Student: One glutamate stands out at this site, drawing hydrogen bonds from three residues of the starting nanobody. The target is a DUF861 domain-containing protein from Rhodanobacteraceae.

Target sequence: MPNTLNFANNSVEPETDHPRPDRLLKGNPKRTTWLHYQNPTGEVFAGVWSCEVGAWRIEMGEREDEHFFVTEGACVLTGDDGTAVSCKAGESLVIPAGFKGVFEVTEPLTKHFMIVDRAG

Starting nanobody, numbered sequentially: QVQLQESGGGLVQAGGSLRLSCTYSGQIEPLMIIGWFRQAPGKERETVATIIVSQGTTQYADAVKGRFTISRDNAKDTVYLEMNSLKPEDTAVYYCASRSVGGQGDFRRNWGQGTQVTVSS

This is the structural model for those sequences.
């Protein structure tokens, strides 16, 4: 029987990066990821992510959806059609499969995320 | 973006063993996960095993636990799948693939071209 997992009681080593130079639009924000959970098939990922102020282009995979809940800060996601949706502390957002646009962090952000990326 | 090269497929008798290799090159990403996936004729592609390259954390599909081992050699930028006690139902095209979890839409899942594994009875 698999057990439930509380992130607060789970110690993981974070890893950091920056947006790819060819996708970067503003700043050069440091991004930090704590990967708390990966399901047995490697298709579901959950954890915590933080990011400095900045903006970069994102493209979600055709089978890749993400839900996140913001605990600190604020962001704006702007689709290629120009539609902008903001998300701030206390709010959730879904980035649906196939989304293309800009992820902008407007205030240093922490989010709790789950990504589903189906292999087949 | 990471580039992948697979090798090691072939024909083997039931009960036999085979080792697949996936050599990766290019920019290594944080929380890069390399996995082996397989697709049998008429079936959807399924995960076989994964490894977080930086951390060594592994996971296995139930159907292969105890028989297959995924491992890494970071000095050679290579991930291996040791397949033991092979069964005819393990027959499939095996794919190596990578993704980064920390990339936030920067890096798509990359797939190798596949290598055929055939297990005869």
């Amino acid at each position: 029987m698999p057990n439930t997992l509380n992130f607060a009681n789970n110690s993981v080593e974070p890893e950091t990066d920056h947006p790819r130079p060819d996708r970067l639009l503003k700043g050069n924000p440091k991004r930090t990821t704590w990967l708390h959970y990966q399901n047995p098939t490697g298709e579901v990922f959950a954890g915590v992510w933080s990011c400095e102020v900045g903006a970069w282009r994102i493209e979600m995979g055709e089978r890749e959806d993400e839900h996140f809940f913001v605990t600190e800060g604020a962001c704006v996601l702007t689709g290629d059609d120009g539609t902008a949706v903001s998300c701030k502390a206390g709010e959730s957002l879904v980035i649906p499969a196939g989304f293309k646009g800009v992820f902008e962090v407007t205030e240093p952000l922490t989010k709790h995320f789950m990504i589903v990326d189906r292999a087949g | 973006q990471v580039q992948l090269q697979e090798s090691g497929g072939g024909l083997v008798q039931a009960g036999g063993s085979l080792r697949l290799s996936c050599t990766y090159s290019g920019q290594i990403e944080p929380l890069m996960i390399i996995g082996w996936f397989r697709q049998a004729p008429g079936k959807e592609r399924e995960t076989v095993a994964t490894i977080i390259v930086s951390q060594g954390t592994t996971q296995y599909a139930d159907a292969v636990k105890g028989r297959f081992t995924i491992s890494r050699d970071n000095a050679k930028d290579t991930v291996y799948l040791e397949m033991n006690s092979l069964k005819p139902e393990d027959t499939a095209v095996y794919y190596c693939a990578s993704r980064s979890v920390g990339g936030q839409g920067d890096f798509r899942r990359n797939w190798g071209q596949g290598t055929q594994v055939t297990v005869s009875s």

Tutor: That is the target's E15. Every structure here, and every gain, loss or tie, is computed rather than measured. We compare each candidate with the template, the best design so far.

Student: Would the mutations L31M, R108Y and R109W be expected to raise or lower binding?

Tutor: Lower it, most likely. M31 in CDR1 keeps the leucine's contacts with target E15, T33 and L35. In CDR3, however, the aromatics give up both arginines' salt bridges, to target E59 and D117, which may explain the loss.

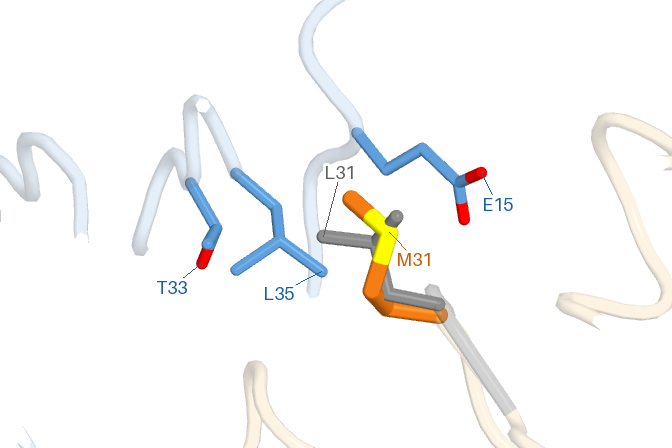
L31M beside target E15, T33 and L35, with the old side chain gray, the new one orange and target residues blue. The close-ups each come from a single predicted structure, whose polar contacts are dashed; only those that persist from model to model count as bonds in the text.

Student: Does the candidate with P30V, S54I and G105N hold on more tightly?

Tutor: Seemingly not; its predicted grip loosens. V30 lies against target E15 instead of D17, and I54 in CDR2 cannot replace serine's hydrogen bond to E15. N105 reaches target R31 but loses glycine's backbone bonds to target R23 and E59.

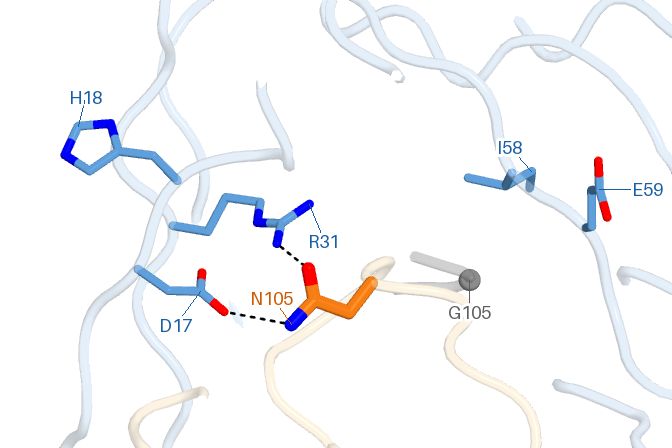
G105N with target D17, R31 and E59.

Student: Does binding get worse or better with L31H, Q104S and R108N?

Tutor: Better, the predictions say, so this becomes the template. H31 keeps the leucine's contacts. S104 gives up target W49 and W56 but still hydrogen bonds to target E66 and K111. N108 loses the bridge to target E59, yet also removes a positive charge near target R23. That relief may help, though no single mutation can be credited.

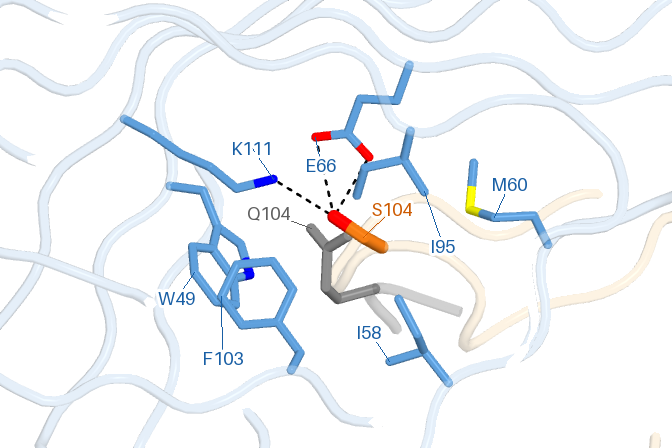
Q104S among target W49, E66, F103 and K111.

Student: Is binding enhanced by S54T, Q55L and S104P?

Tutor: No, it is predicted to be greatly diminished. T54 still bonds to target E15, but L55 only rests against E13 and E15, where glutamine made hydrogen bonds. P104 fits against target W49 and F103 but has no donor for E66. Leaving these polar groups without their partners is plausibly costly.

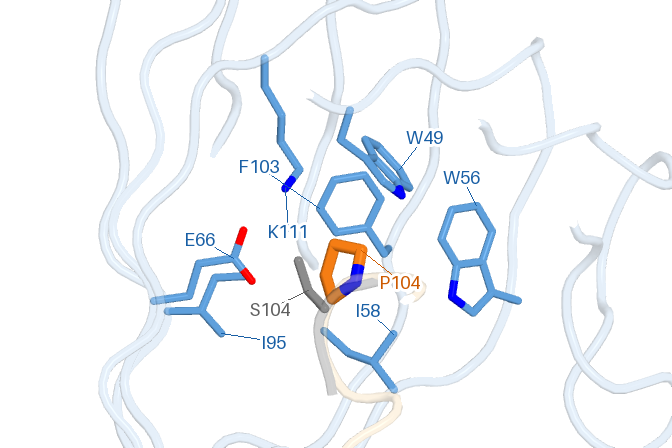
S104P among target W49, E66, F103 and K111.

Student: Is binding diminished by P30L and F107I?

Tutor: Yes, sharply, in the model. L30 spreads from target D17 onto E15 and T16, while position 107 only grazes the target with either side chain. The contacts don't explain the drop; perhaps proline helps shape CDR1.

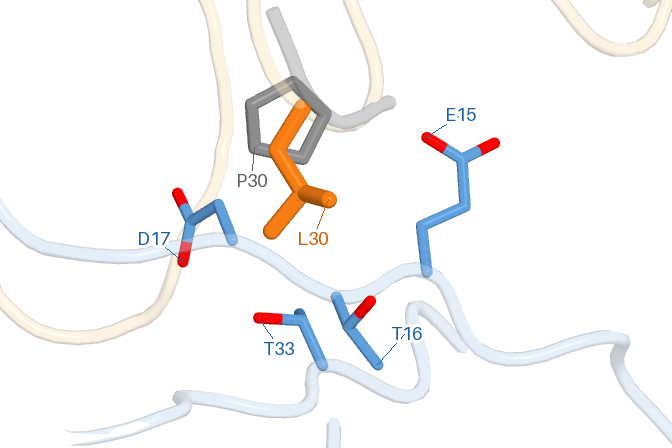
P30L beside target E15, T16 and D17.

Student: Would Q55R with G103S be expected to raise or lower binding?

Tutor: Raise it, most likely, and both are carried forward. R55 trades glutamine's hydrogen bonds for a salt bridge with target E15. Where glycine scarcely touched, S103 nestles against target R31 and W49 and hydrogen bonds to R31. Either could contribute.

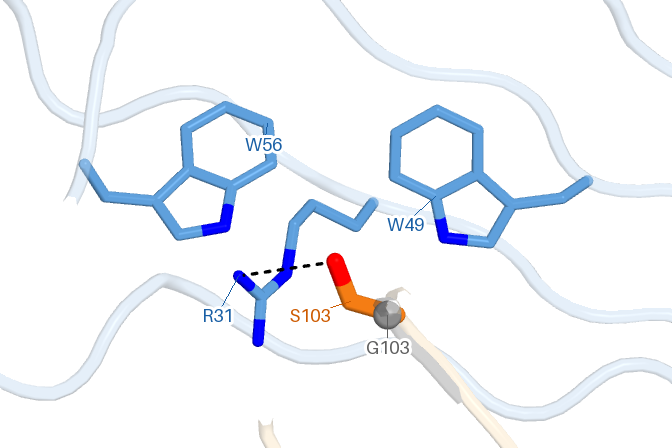
G103S with target R31, W49 and W56.

Student: Does the candidate with M32F, R99K and F107G hold on more tightly?

Tutor: Seemingly yes, by prediction, making it the new template. K99 preserves the salt bridges to target E64 and D117 and now also lies against D117. Position 32 makes no lasting contact before or after, and 107 remains marginal. Binder N108 gains a bond to the backbone of target G61, but S104 loses its bond to target K111, so the cause is unclear.

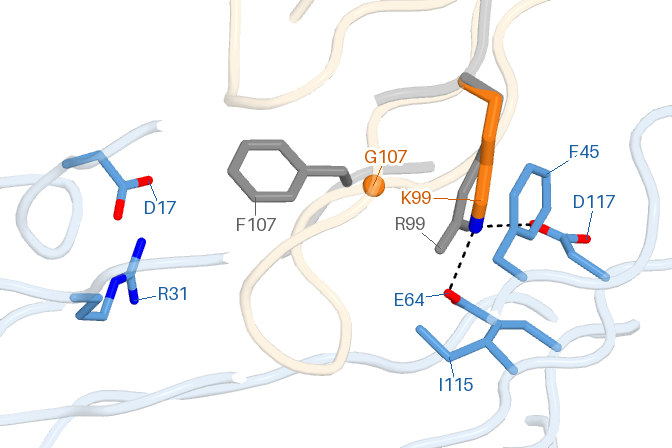
R99K and F107G with target F45, E64 and D117.

Student: Does binding get worse or better with H31N, S54R and R109Y?

Tutor: Worse, most likely. In this template H31 hydrogen bonds to target E15 and the backbone of T33; N31 keeps only its backbone bond to E15 and contact with L35. R54 forms a salt bridge with E15 as binder R55 loses its own, suggesting an exchange with little gain. Y109 stays against target G42 and A119 but cannot pair with D117's charge.

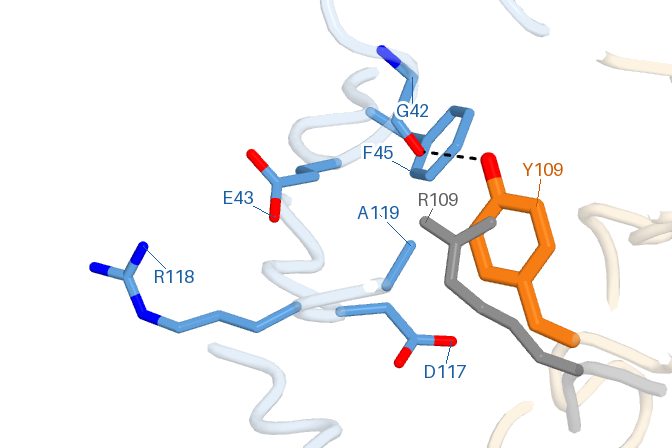
R109Y near target G42, D117 and A119.

Student: Is binding enhanced by V101H and G102W?

Tutor: No, the computed binding falls steeply. V101 sits in a hydrophobic patch of target L35, F45 and F113, which the more polar H101 leaves. W102, replacing a glycine that hardly touched, covers target T33, L35 and F45 but misses F113. Its bulk may displace its neighbours, since binder I33 also loses F45.

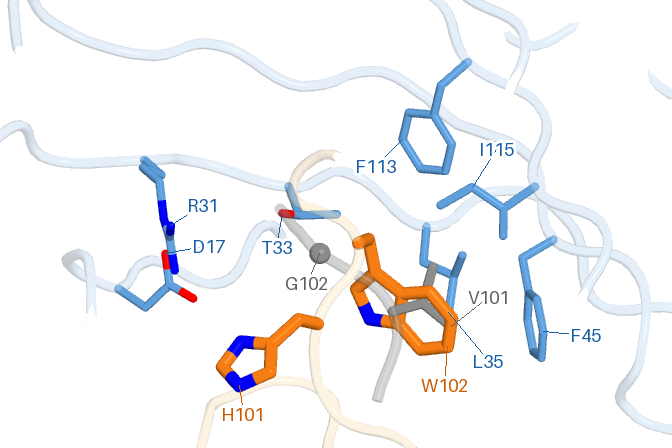
G102W and V101H with target T33, L35, F45 and F113.

Student: Is binding diminished by S103E and G105A?

Tutor: Yes, the model has it diminished. E103 gains a salt bridge with target K111, but approaches the like charge of E66 and drops serine's hydrogen bond to W49. A105 adds contact with target R23. Meanwhile binder H31 and R55 lose bonds to E15, so local gains may be outweighed elsewhere.

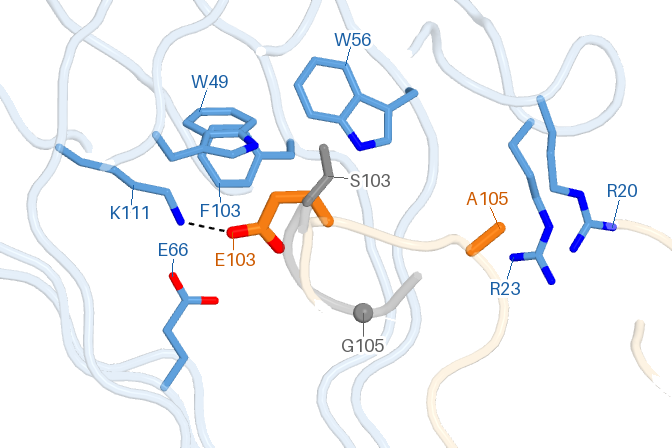
S103E and G105A with target R23, W49, E66 and K111.

Student: Would S104W with N108D be expected to raise or lower binding?

Tutor: Lower it, most likely by a lot. W104 keeps a bond to target E66 and presses against W49, K111, F113 and I115, but binder S103 loses its bonds to target R31 and W49, perhaps through crowding. D108 shifts its backbone partner from target G61 to E62 and brings negative charge to an acidic stretch.

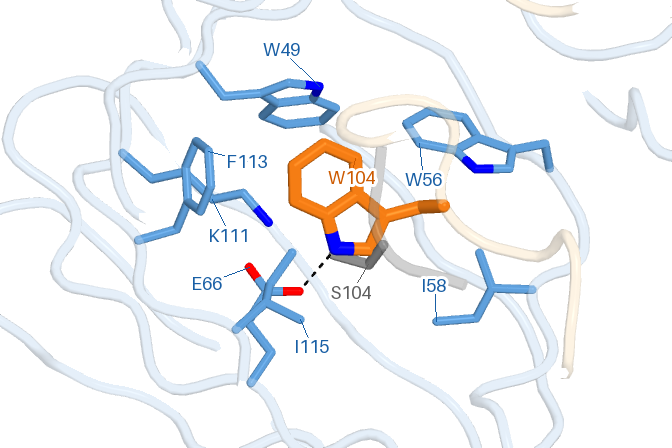
S104W among target W49, E66, K111, F113 and I115.

Student: Does the candidate with I52L, S54K and G102S hold on more tightly?

Tutor: Seemingly not; its predicted grip stays similar, and the template stands. Positions 52 and 102 have little contact before or after. K54 loses serine's bond to target E15, and binder R55 its salt bridge. New bonds from binder S104 to target K111 and from N108 to target E64 may compensate.

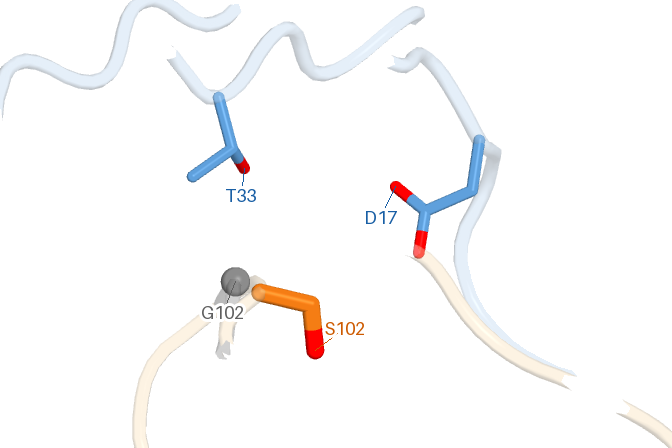
G102S near target D17 and T33.

Student: Does binding get worse or better with H31R, R55K and Q59F?

Tutor: Far worse, by prediction. The binder's new R31 bridges to target E15 and D17 but gives up L35 and the bond to T33. K55 makes no lasting contact where arginine paired with E15. F59 rests on target Q38 and P40, losing the bond to N39's backbone. Positive charge alone appears insufficient here.

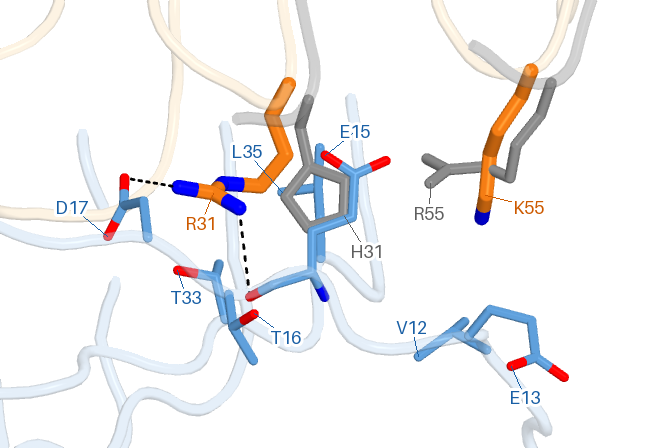
H31R and R55K with target E15, D17, T33 and L35.

Student: Is binding enhanced by I52S, S103G and R109E?

Tutor: No, it is modelled as much diminished, and the nanobody shifts position. S52 gains a bond to target E15, but G103 surrenders serine's bonds to target R31 and W49. E109 turns the salt bridge with target D117 into a meeting of like charges, a likely contributor.

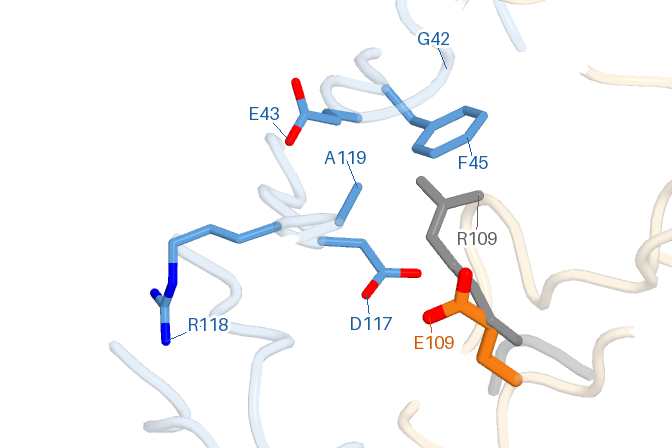
R109E near target G42, D117 and A119.

Student: Is binding diminished by H31F and V101I?

Tutor: Yes, it is expected to weaken. I101 touches the same hydrophobic patch as valine. F31 still covers target E15, T33 and L35, but its ring cannot make histidine's hydrogen bonds. That may be the cost, though a poorer fit for isoleucine is also possible.

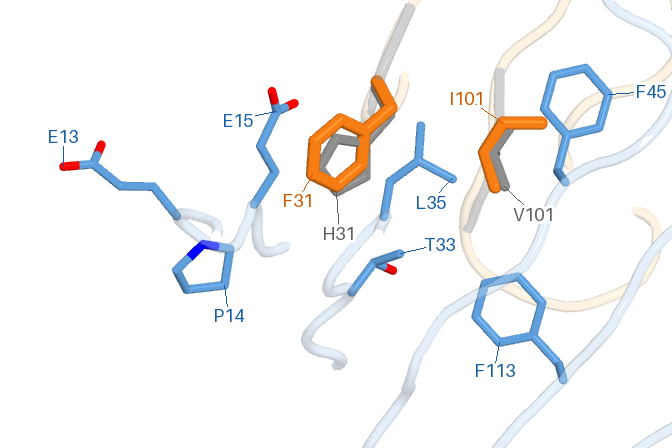
H31F and V101I with target E15, T33, L35, F45 and F113.

Student: Which design is best overall?

Tutor: The template carrying L31H, M32F, Q55R, R99K, G103S, Q104S, F107G and R108N. Its predicted binding is far better than the starting design's, and its interface is modelled with confidence.

Final sequence: QVQLQESGGGLVQAGGSLRLSCTYSGQIEPHFIIGWFRQAPGKERETVATIIVSRGTTQYADAVKGRFTISRDNAKDTVYLEMNSLKPEDTAVYYCASKSVGSSGDGNRNWGQGTQVTVSS

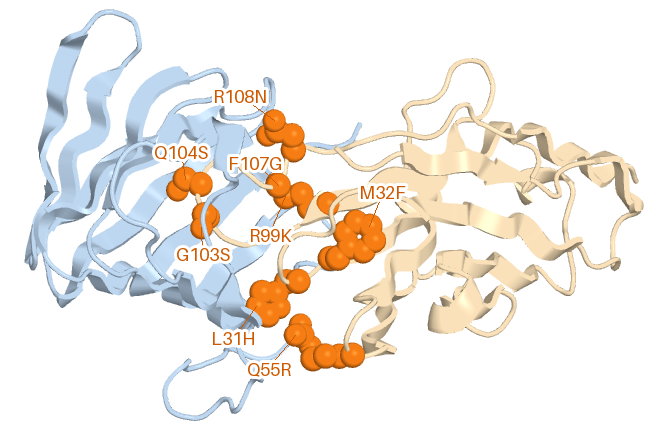
The final complex, with the target pale blue, the binder pale orange and side chains that differ from the start as orange spheres.

Student: What does this target want from a binder?

Tutor: The mutations come in groups, so individual preferences are inferences. Around target E15, the predictions favor well-placed hydrogen bond donors: histidine at binder position 31, which also covers target T33 and L35, serine at 54 and arginine at 55. They favor positive side chains at 99, facing target E64 and D117, and at 109, facing D117. A compact valine at 101 suits the patch of target L35, F45 and F113, while serines at 103 and 104 bond to target R31, W49 and E66. Binder D106 pairs with target R23 and R31, and framework T47 and F37 meet target T41 and A119.

The predictions argue against replacing P30, putting tryptophan at 102 or 104, placing acids near target E66 or D117, and trading polar partners for hydrophobic contact.